# Learning a helical surface: a binder for the regulator of ribonuclease activity B domain-containing protein

The surface at stake is mostly one long helical stretch near the start of the target, with the edge of a strand region and a few loops beside it. It is mixed in character: greasy and aromatic side chains sit among polar glutamines and a good number of acids. A binder here needs to bury its oily residues well and answer the negative charge.

The target is the regulator of ribonuclease activity B domain-containing protein, from bacteria. The structures described here and the outcome given for every design were all computed, not measured: they are a prediction model's estimates, presumably reasonable, and whether any design really binds is unknown.

Target sequence: MTSTSTFISDQQHKENLELQLSMSPQTLEQLYEYGVSSSQSLKLEYFYYTNEQNKALSLSEPLVSLGYTSEFRQLEDAPGIYLITGWSTPVQATSDKINEWTAYMCSLGFKHDCEFDGWGTNPEQ

Starting design: QEEEERRRRRKLRRRLIRELRSFYRILEKKIEEADDDGDGAEELARFIAQFLFILIQLLIQMFQ

In silico complex, binder last:
């Protein structure tokens, strides 16, 4: 049953990709202030949203296949919206690698009608 | 166009909330590790100032 509407359109994906690529360098600069070196590789905590449990399950499969952890839950204050989150394998903390990863995560989510909503990390991992 | 703007503001709000949680966790560690000499207090003040700058930039983006 294909009961729910599209969560992220092609235009919304394009807008999100542009926004996420503008924000990832800002997050990386803050990590440098916390003592992260550009020679380090860090596991990144990712976040996605979608409007159907089956879409979250569908996205989790390739994420787990990449070696990432993946879990999801329904939001308490937005019924019918699911958050997908977990940790990547290590990514080098450079602007090029982070932006490449950001773009990859946006595209992967879009294939499964899930919207990538950013990342963070623990600088003391 | 109005829907796009609301969507952008929701994303920035979620980022702000995540930054506040990260800041709070790190602040707790820095307070626990700080001693009473001036070096610890200066480092803490600098960390707080850096976070406030980021917070202000995010708030400006939300209200443009």
């Amino acid at each position: 049953m294909t009961s729910t509407s599209t969560f992220i359109s092609d235009q919304q994906h394009k807008e999100n990709l542009e926004l996420q690529l503008s924000m990832s360098p800002q997050t990386l600069e803050q990590l440098y202030e916390y003592g992260v070196s550009s020679s380090q590789s860090l596991k990144l905590e990712y976040f996605y949203y979608t409007n159907e449990q089956n879409k979250a399950l569908s996205l989790s499969e390739p994420l787990v296949s990449l070696g990432y952890t993946s879990e999801f839950r329904q939001l308490e204050d937005a019924p019918g919206i699911y958050l997908i989150t977990g940790w990547s394998t290590p990514v080098q903390a450079t602007s090029d690698k982070i932006n490449e990863w950001t773009a990859y995560m946006c595209s992967l989510g879009f294939k499964h009608d899930c919207e990538f909503d950013g990342w963070g990390t623990n600088p003391e991992q | 166009q109005e829907e796009e703007e609301r969507r952008r503001r929701r994303k920035l709000r979620r980022r702000l909330i995540r930054e506040l949680r990260s800041f709070y966790r790190i602040l707790e560690k820095k307070i626990e590790e700080a001693d009473d000499d001036g070096d610890g207090a200066e480092e803490l003040a600098r960390f707080i100032a850096q976070f406030l700058f980021i917070l202000i930039q995010l708030l400006i983006q939300m209200f443009q």

On the target, the helical part of this surface includes L19, M23, L31 and Y34, with Q26 and Q30 between them and E15 and E33 as acids. The strands add F47, Y49, E115 and D117. The binder is a 64-residue minibinder made of two helices joined by a loop. Its first helix is packed with arginines, and its second is largely greasy. For the starting design, the model gave no binding pose that could be trusted, so its contacts cannot be read.

## 1. Q61Y

The first change, Q61Y, replaced a polar glutamine near the end of the binder's helix 2 with a larger aromatic tyrosine. The design ranked about the same as the start, which was kept. Neither version had a reliable pose, so it is unknown whether residue 61 faced the target, and the contacts offer no explanation.

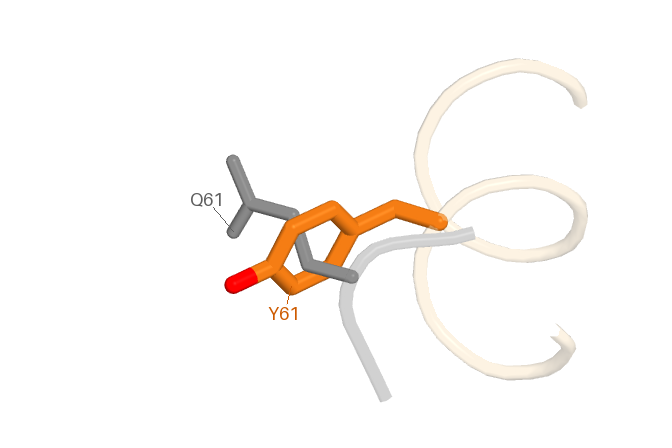
Close-up of Q61Y, with the old side chain in gray and the new one in orange, the old binder laid onto the new pose; no target residue is close enough to be drawn. These views use one predicted model apiece and draw its polar contacts as dashes; some don't hold up in repeat predictions, and the text doesn't count them.

## 2. Q64N

Q64N shortened the side chain of the binder's last residue, in the loose tail after helix 2, while keeping its amide group. Predicted affinity was essentially unchanged, and the start remained the best design so far. This is a mild swap, since both residues are polar and uncharged. No contact could be assigned to either one.

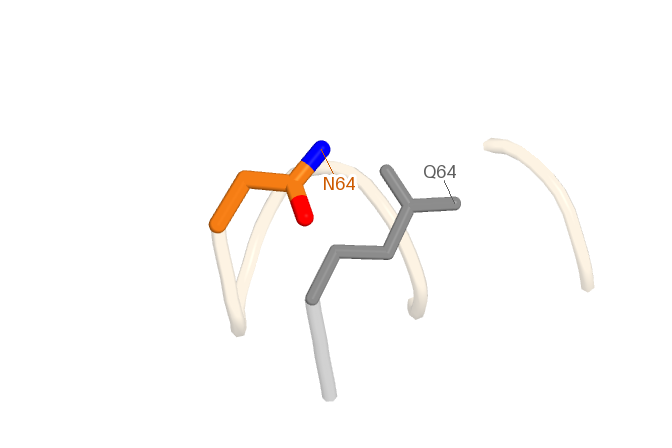
Close-up of Q64N; no target residue is close enough to be drawn.

## 3. R18E

In the middle of helix 1, R18E turned a positive side chain into a negative one. The design was expected to be a weaker binder, and the start was kept. With no dependable pose before or after, the partners of residue 18 were unknown. A cautious inference is charge: this target surface is rich in acids, which would tend to repel a glutamate.

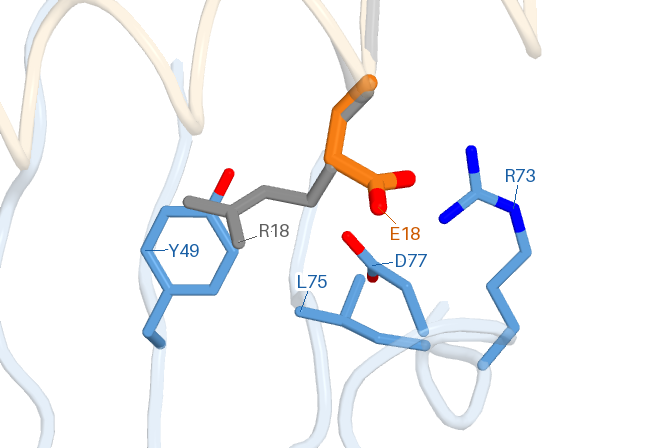
Close-up of R18E, the old binder laid onto the new pose, with target residues Y49, R73, L75 and D77.

## 4. R15E/F47I

Two changes came together here: R15E reversed a charge on helix 1, and F47I swapped an aromatic ring for a smaller, branched greasy side chain on helix 2. The pair ranked worse than the start, which stayed in place. The reversed charge may have suited the acidic surface poorly, but the loss cannot be divided between the two changes, and neither residue had contacts that could be read.

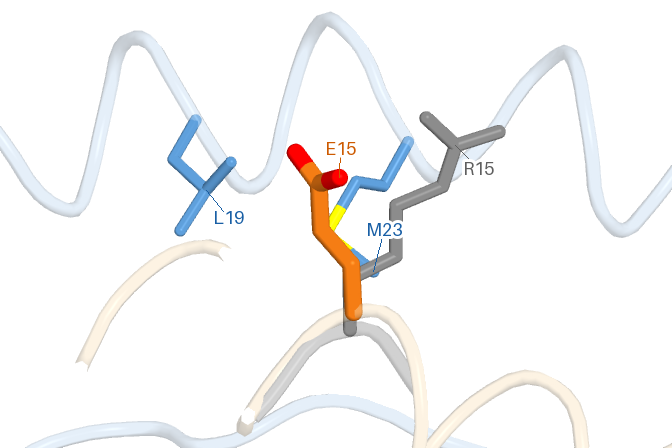
Close-up of R15E, the old binder laid onto the new pose, with target residues L19 and M23.

## 5. R14K

R14K, on helix 1, kept the positive charge but traded arginine's broad, flat end group for lysine's simple amine. Predicted affinity fell, so the change was not carried forward. Since the charge was preserved, charge alone cannot account for the drop. Arginine can form more hydrogen bonds than lysine, which may matter, but no trustworthy contact was available to show it.

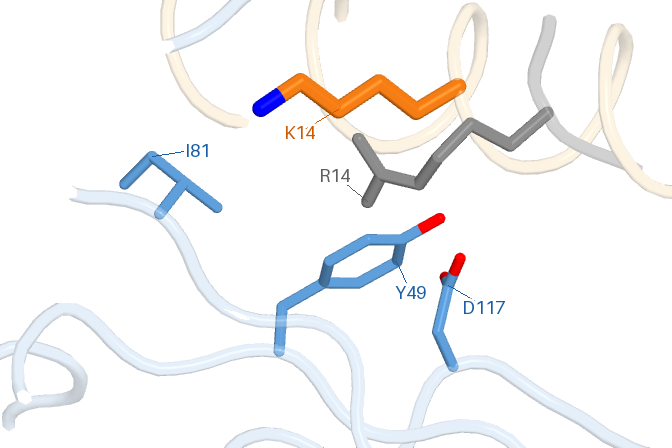
Close-up of R14K, with target residues Y49, I81 and D117.

## 6. E19R

E19R went the other way, placing a positive arginine where helix 1 had carried a negative glutamate. This design also ranked worse, and the start stood. An extra positive charge might be expected to please an acidic target, so the result is a useful caution. One possibility is crowding of like charges, because the helix already held many arginines. The pose was too uncertain to test that idea.

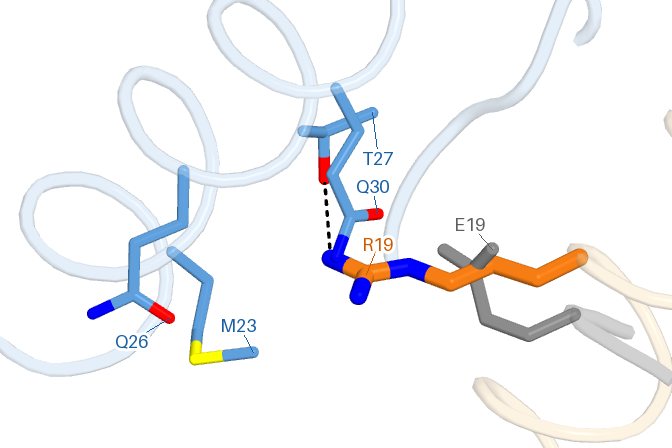
Close-up of E19R, with target residues M23, Q26, T27 and Q30.

## 7. K29Y

Toward the end of helix 1, K29Y exchanged a long, charged lysine for an aromatic tyrosine. The design was expected to bind more weakly than the start and was dropped. The swap gave up a positive charge in return for a ring, and on this prediction the trade did not pay. What lysine had been doing there could not be seen.

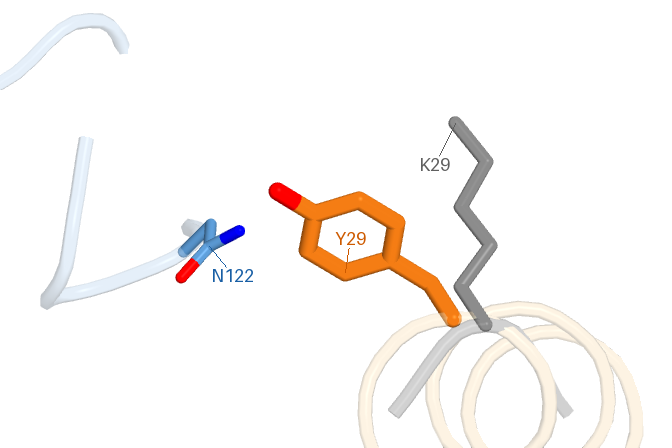
Close-up of K29Y, the old binder laid onto the new pose, with target residue N122.

## 8. R14E

R14E returned to position 14, this time reversing the charge instead of preserving it. It ranked worse than the start, which was retained. Lysine had also ranked worse here, so the two results together suggest that arginine offers something beyond a positive charge. That remains an inference, as no reliable contact was seen for either residue.

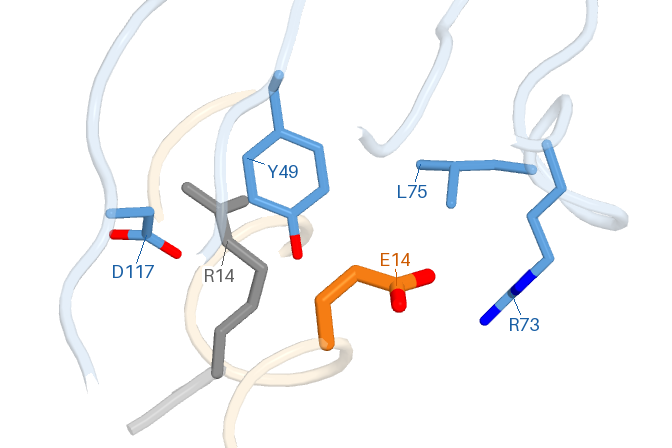
Close-up of R14E, with target residues Y49, R73, L75 and D117.

## 9. R8Y

R8Y put a tyrosine in place of an arginine in the early part of helix 1. The design came out level with the start, and the start was kept. Losing a positive charge here seemed to cost little, so the arginines of helix 1 are probably not all equally important. The contacts, unreadable in both versions, do not say why.

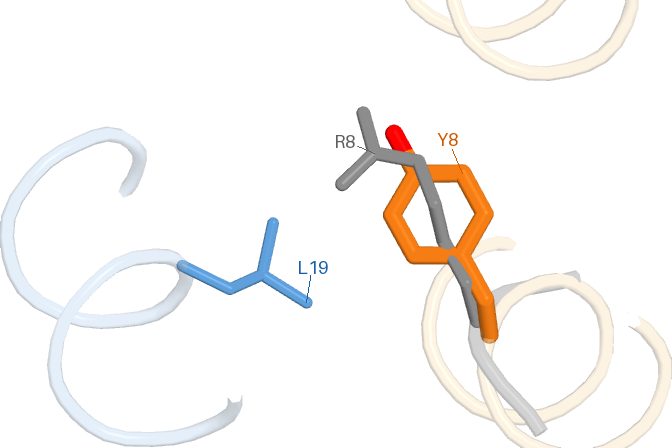
Close-up of R8Y, with target residue L19.

## 10. R14Y/R18W

R14Y and R18W together replaced two helix 1 arginines with large aromatic residues. The double change ranked worse, leaving the start as the best design so far. It removed two positive charges from a binder whose target surface is acidic, which may have hurt, though neither change can be blamed separately. Again, the model's pose was too unsure to reveal any partners.

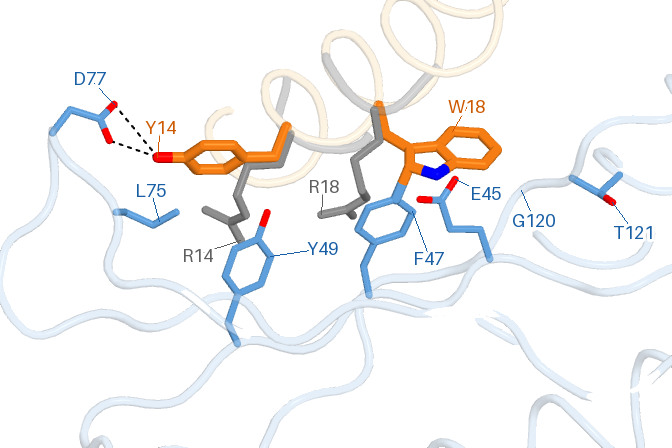
Close-up of R14Y/R18W, the old binder laid onto the new pose, with target residues including E45, F47, Y49, L75 and D77.

## 11. R25E

R25E reversed a charge farther along helix 1. Predicted affinity rose, and this became the best design so far. The complex could now be read with some confidence, yet E25 itself kept no lasting contact with the target. The contacts therefore do not explain the gain, and any benefit from this residue would have to be indirect.

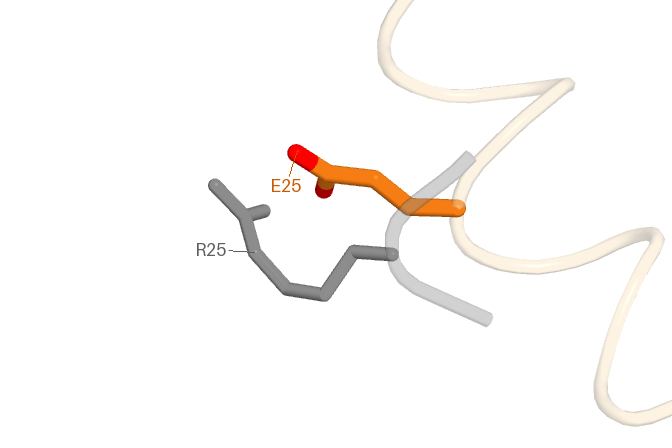
Close-up of R25E; no target residue is close enough to be drawn.

## 12. Q57N

Q57N, built on R25E, shortened an amide side chain on helix 2. It ranked better and was carried forward. The old glutamine had hydrogen-bonded to the target's S22 and rested against it. The asparagine kept that bond, added one to the target's Q26 and packed there instead. A compact polar side chain seems to suit this polar patch. Elsewhere, the backbone of the binder's F47 gained a hydrogen bond to the target's Q30, while the binder's R7 stopped packing on the target's F7.

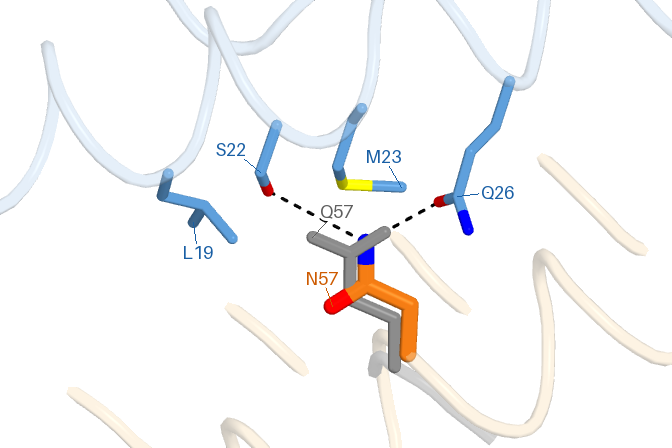
Close-up of Q57N, with target residues L19, S22, M23 and Q26.

## 13. L12V/M62Y

This design combined L12V, a trim to a greasy side chain on helix 1, with M62Y, which brought a polar-edged ring to the end of helix 2. It ranked far worse, and the best design so far was unchanged. L12 had made only slight contact with the target's L19, and M62 had none that lasted. Losses that small do not explain so large a fall. The reliable pose disappeared altogether, and the two changes cannot be separated.

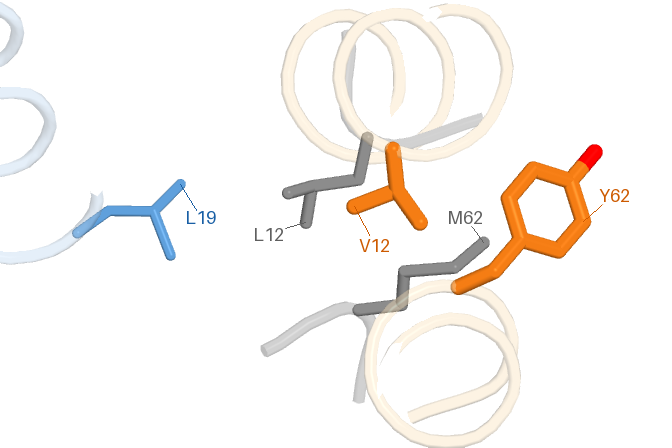
Close-up of L12V/M62Y, with target residue L19.

## 14. R7K/L58K

R7K kept a positive charge near the start of helix 1, while L58K put a charge in place of a greasy leucine on helix 2. The pair was predicted to be a far weaker binder and was not kept. Before the changes, the side chain of R7 hydrogen-bonded to the backbone of the target's F7 and formed a salt bridge with E115, while L58 packed against M23. Afterward no pose could be trusted. A charged lysine is a poor match for greasy M23, a likely part of the cost, but R7K may have contributed too.

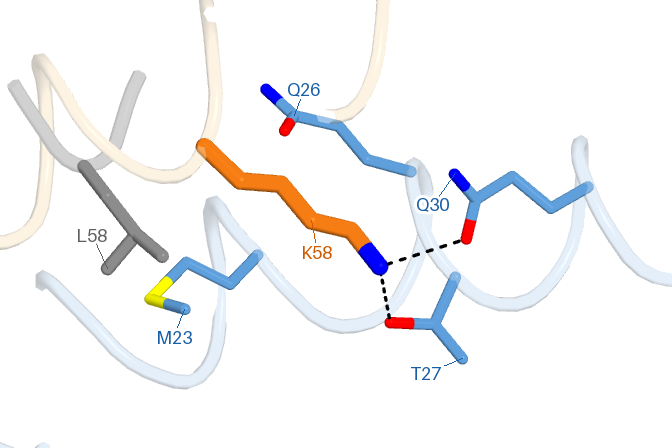
Close-up of L58K, with target residues M23, Q26, T27 and Q30.

## 15. I26F/Q50S

I26F enlarged a greasy side chain on helix 1 into an aromatic one, and Q50S cut a long polar side chain on helix 2 down to a small one. Together they ranked better, and both were carried forward. I26 had packed on the target's Y34 alone, whereas F26 reached L31, Y34 and P123. Q50 had hydrogen-bonded to the backbone of Q26 and packed on E29, Q30 and E33; S50 kept only the packing on Q30 and E33. The backbone bond from the binder's F47 to Q30 was also lost. The wider greasy contact of F26 may have outweighed these losses, but the pair was never split.

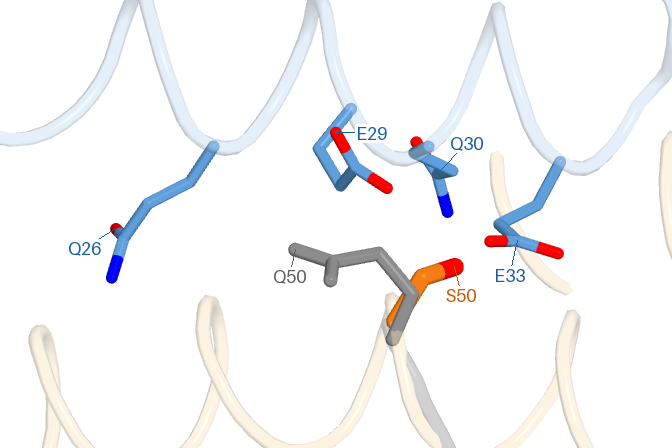
Close-up of Q50S, with target residues Q26, E29, Q30 and E33.

## 16. L58M

L58M made a modest swap on helix 2, from a branched greasy side chain to a longer, more flexible one. Even so, the design ranked far worse, and the best design so far held its place. M58 still packed on the target's M23, so the local contact was not the problem. The damage appeared elsewhere: the binder's R15 lost its salt bridge with D117 and its hydrogen bond to that residue's backbone, and F26 no longer packed on L31. Shape at position 58 may matter as well as greasiness.

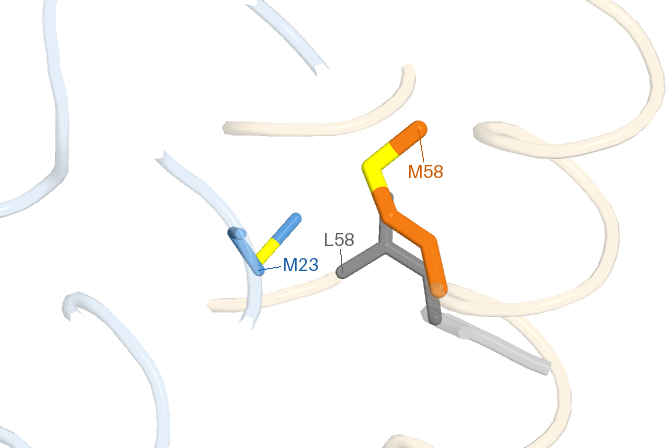
Close-up of L58M, with target residue M23.

## 17. R8M/L12V

R8M removed a positive charge from helix 1, and L12V trimmed its neighbor one turn along. The double change was expected to bind far more weakly and was set aside. R8 had no lasting contact before, nor did M8 after, and L12's slight touch on the target's L19 vanished. K30 gained a salt bridge with E124. Against that, R7 lost its bond to the backbone of the target's F7, R15 its salt bridge with D117, and F26 its packing on L31. Losing those anchors fits the fall, though which change caused it is unclear.

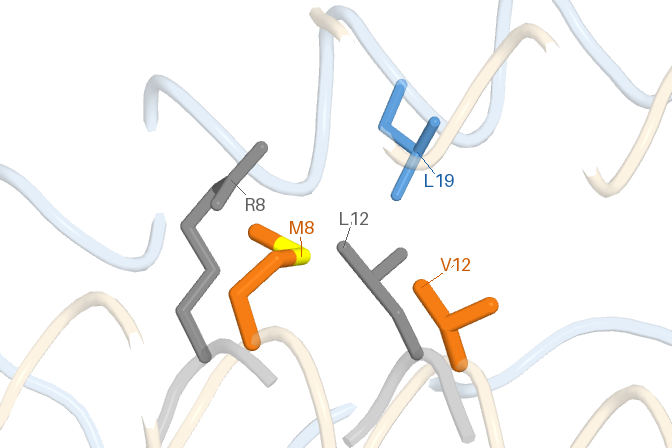
Close-up of R8M/L12V, with target residue L19.

## 18. F23R

F23R replaced an aromatic ring on helix 1 with a charged arginine. Predicted affinity fell sharply, and the change was rejected. F23 had only grazed the target's Q30, while R23 formed a hydrogen bond with it. That local gain did not rescue the design: R15 lost both its packing and its salt bridge with D117, and F26 lost L31. A new hydrogen bond is evidently no guarantee of a better predicted interface.

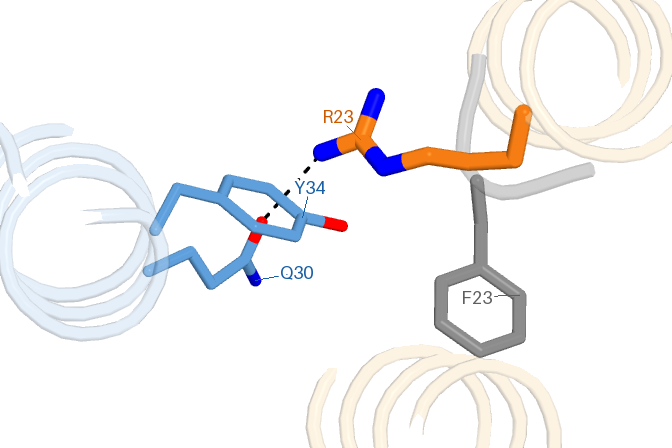
Close-up of F23R, with target residues Q30 and Y34.

## 19. S22Y/M62Y

S22Y placed a large ring on helix 1, and M62Y placed another near the end of helix 2. The design ranked far worse and was not kept. The binder's S22 had no lasting contact; Y22 hydrogen-bonded to the target's E45 and packed on G120 and T121. Position 62 stayed without a steady partner. The whole binder shifted, with R14 gaining a salt bridge to D117, R21 one to E45, and F26 packing on T121. In exchange, K11 lost its packing on E115, and R15 lost its hydrogen bonds to Q20 and to the backbone of D117. New contacts, then, did not make up for the altered pose.

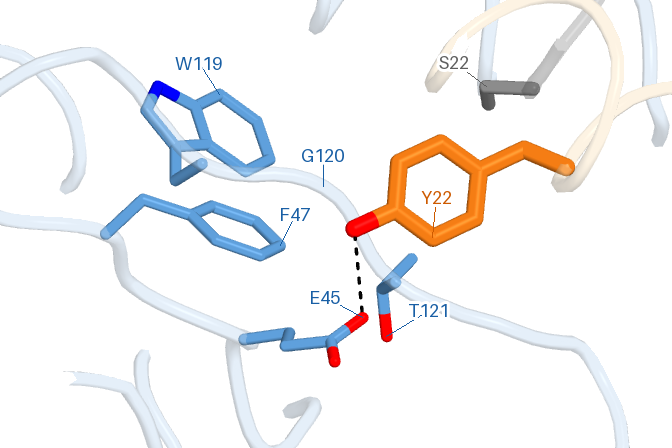
Close-up of S22Y, with target residues E45, F47, W119, G120 and T121.

## The best design and what this target wants

The best design overall was the one carrying R25E, Q57N and I26F/Q50S. It ranked far better than the start, with a confidently predicted interface.

Final design: QEEEERRRRRKLRRRLIRELRSFYEFLEKKIEEADDDGDGAEELARFIASFLFILINLLIQMFQ

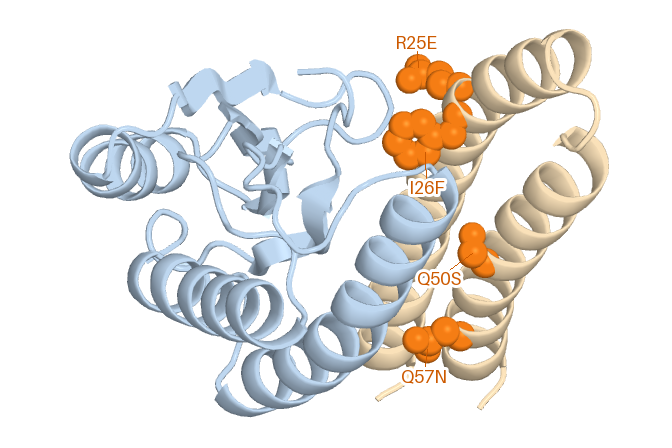
The whole final complex, with the target in pale blue, the binder in pale orange, and the side chains that differ from the start shown as orange spheres.

The predictions favor a positive strip along helix 1 facing the target's acids. In the final model, R7 and K11 form salt bridges with E115, and R15 and R18 do so with D117, while R14 packs on Y49 and L75. Arginine looks the safest choice at 14, where every replacement ranked worse, although tyrosine was tried only alongside R18W. Glutamate is best avoided at 18, and probably at 15, where it was tested only with F47I. More positive charge is not always better, as E19R showed.

Farther along, the target's L31, Y34 and P123 appear to want a broad greasy partner, which F26 supplies. K29 also packs on Y34, and tyrosine there ranked worse. Position 23 seems better left as phenylalanine than made arginine.

On helix 2, F47 packs on the target's Q30, E33 and Y34, and I54 on Q26 and Q30. Leucine is favored at 58, against M23; methionine ranked far worse, as did lysine in a paired change. Small or compact polar residues fit nearby: asparagine at 57, bonding to S22 and Q26, and perhaps serine at 50, whose effect was never separated from that of F26.

L12V and M62Y each appeared twice in designs that ranked far worse, always with a partner, so they are suspect but not proven culprits. Two spots remain untested: the binder's E4 lies close to the target's E15, and its E33 close to E124, both pairings of like charge.

The broadest lesson is to judge a change by the whole interface. Several designs that ranked far worse kept or gained a local contact while losing R15's hold on D117 or F26's packing on L31. The predictions favor protecting those anchors first.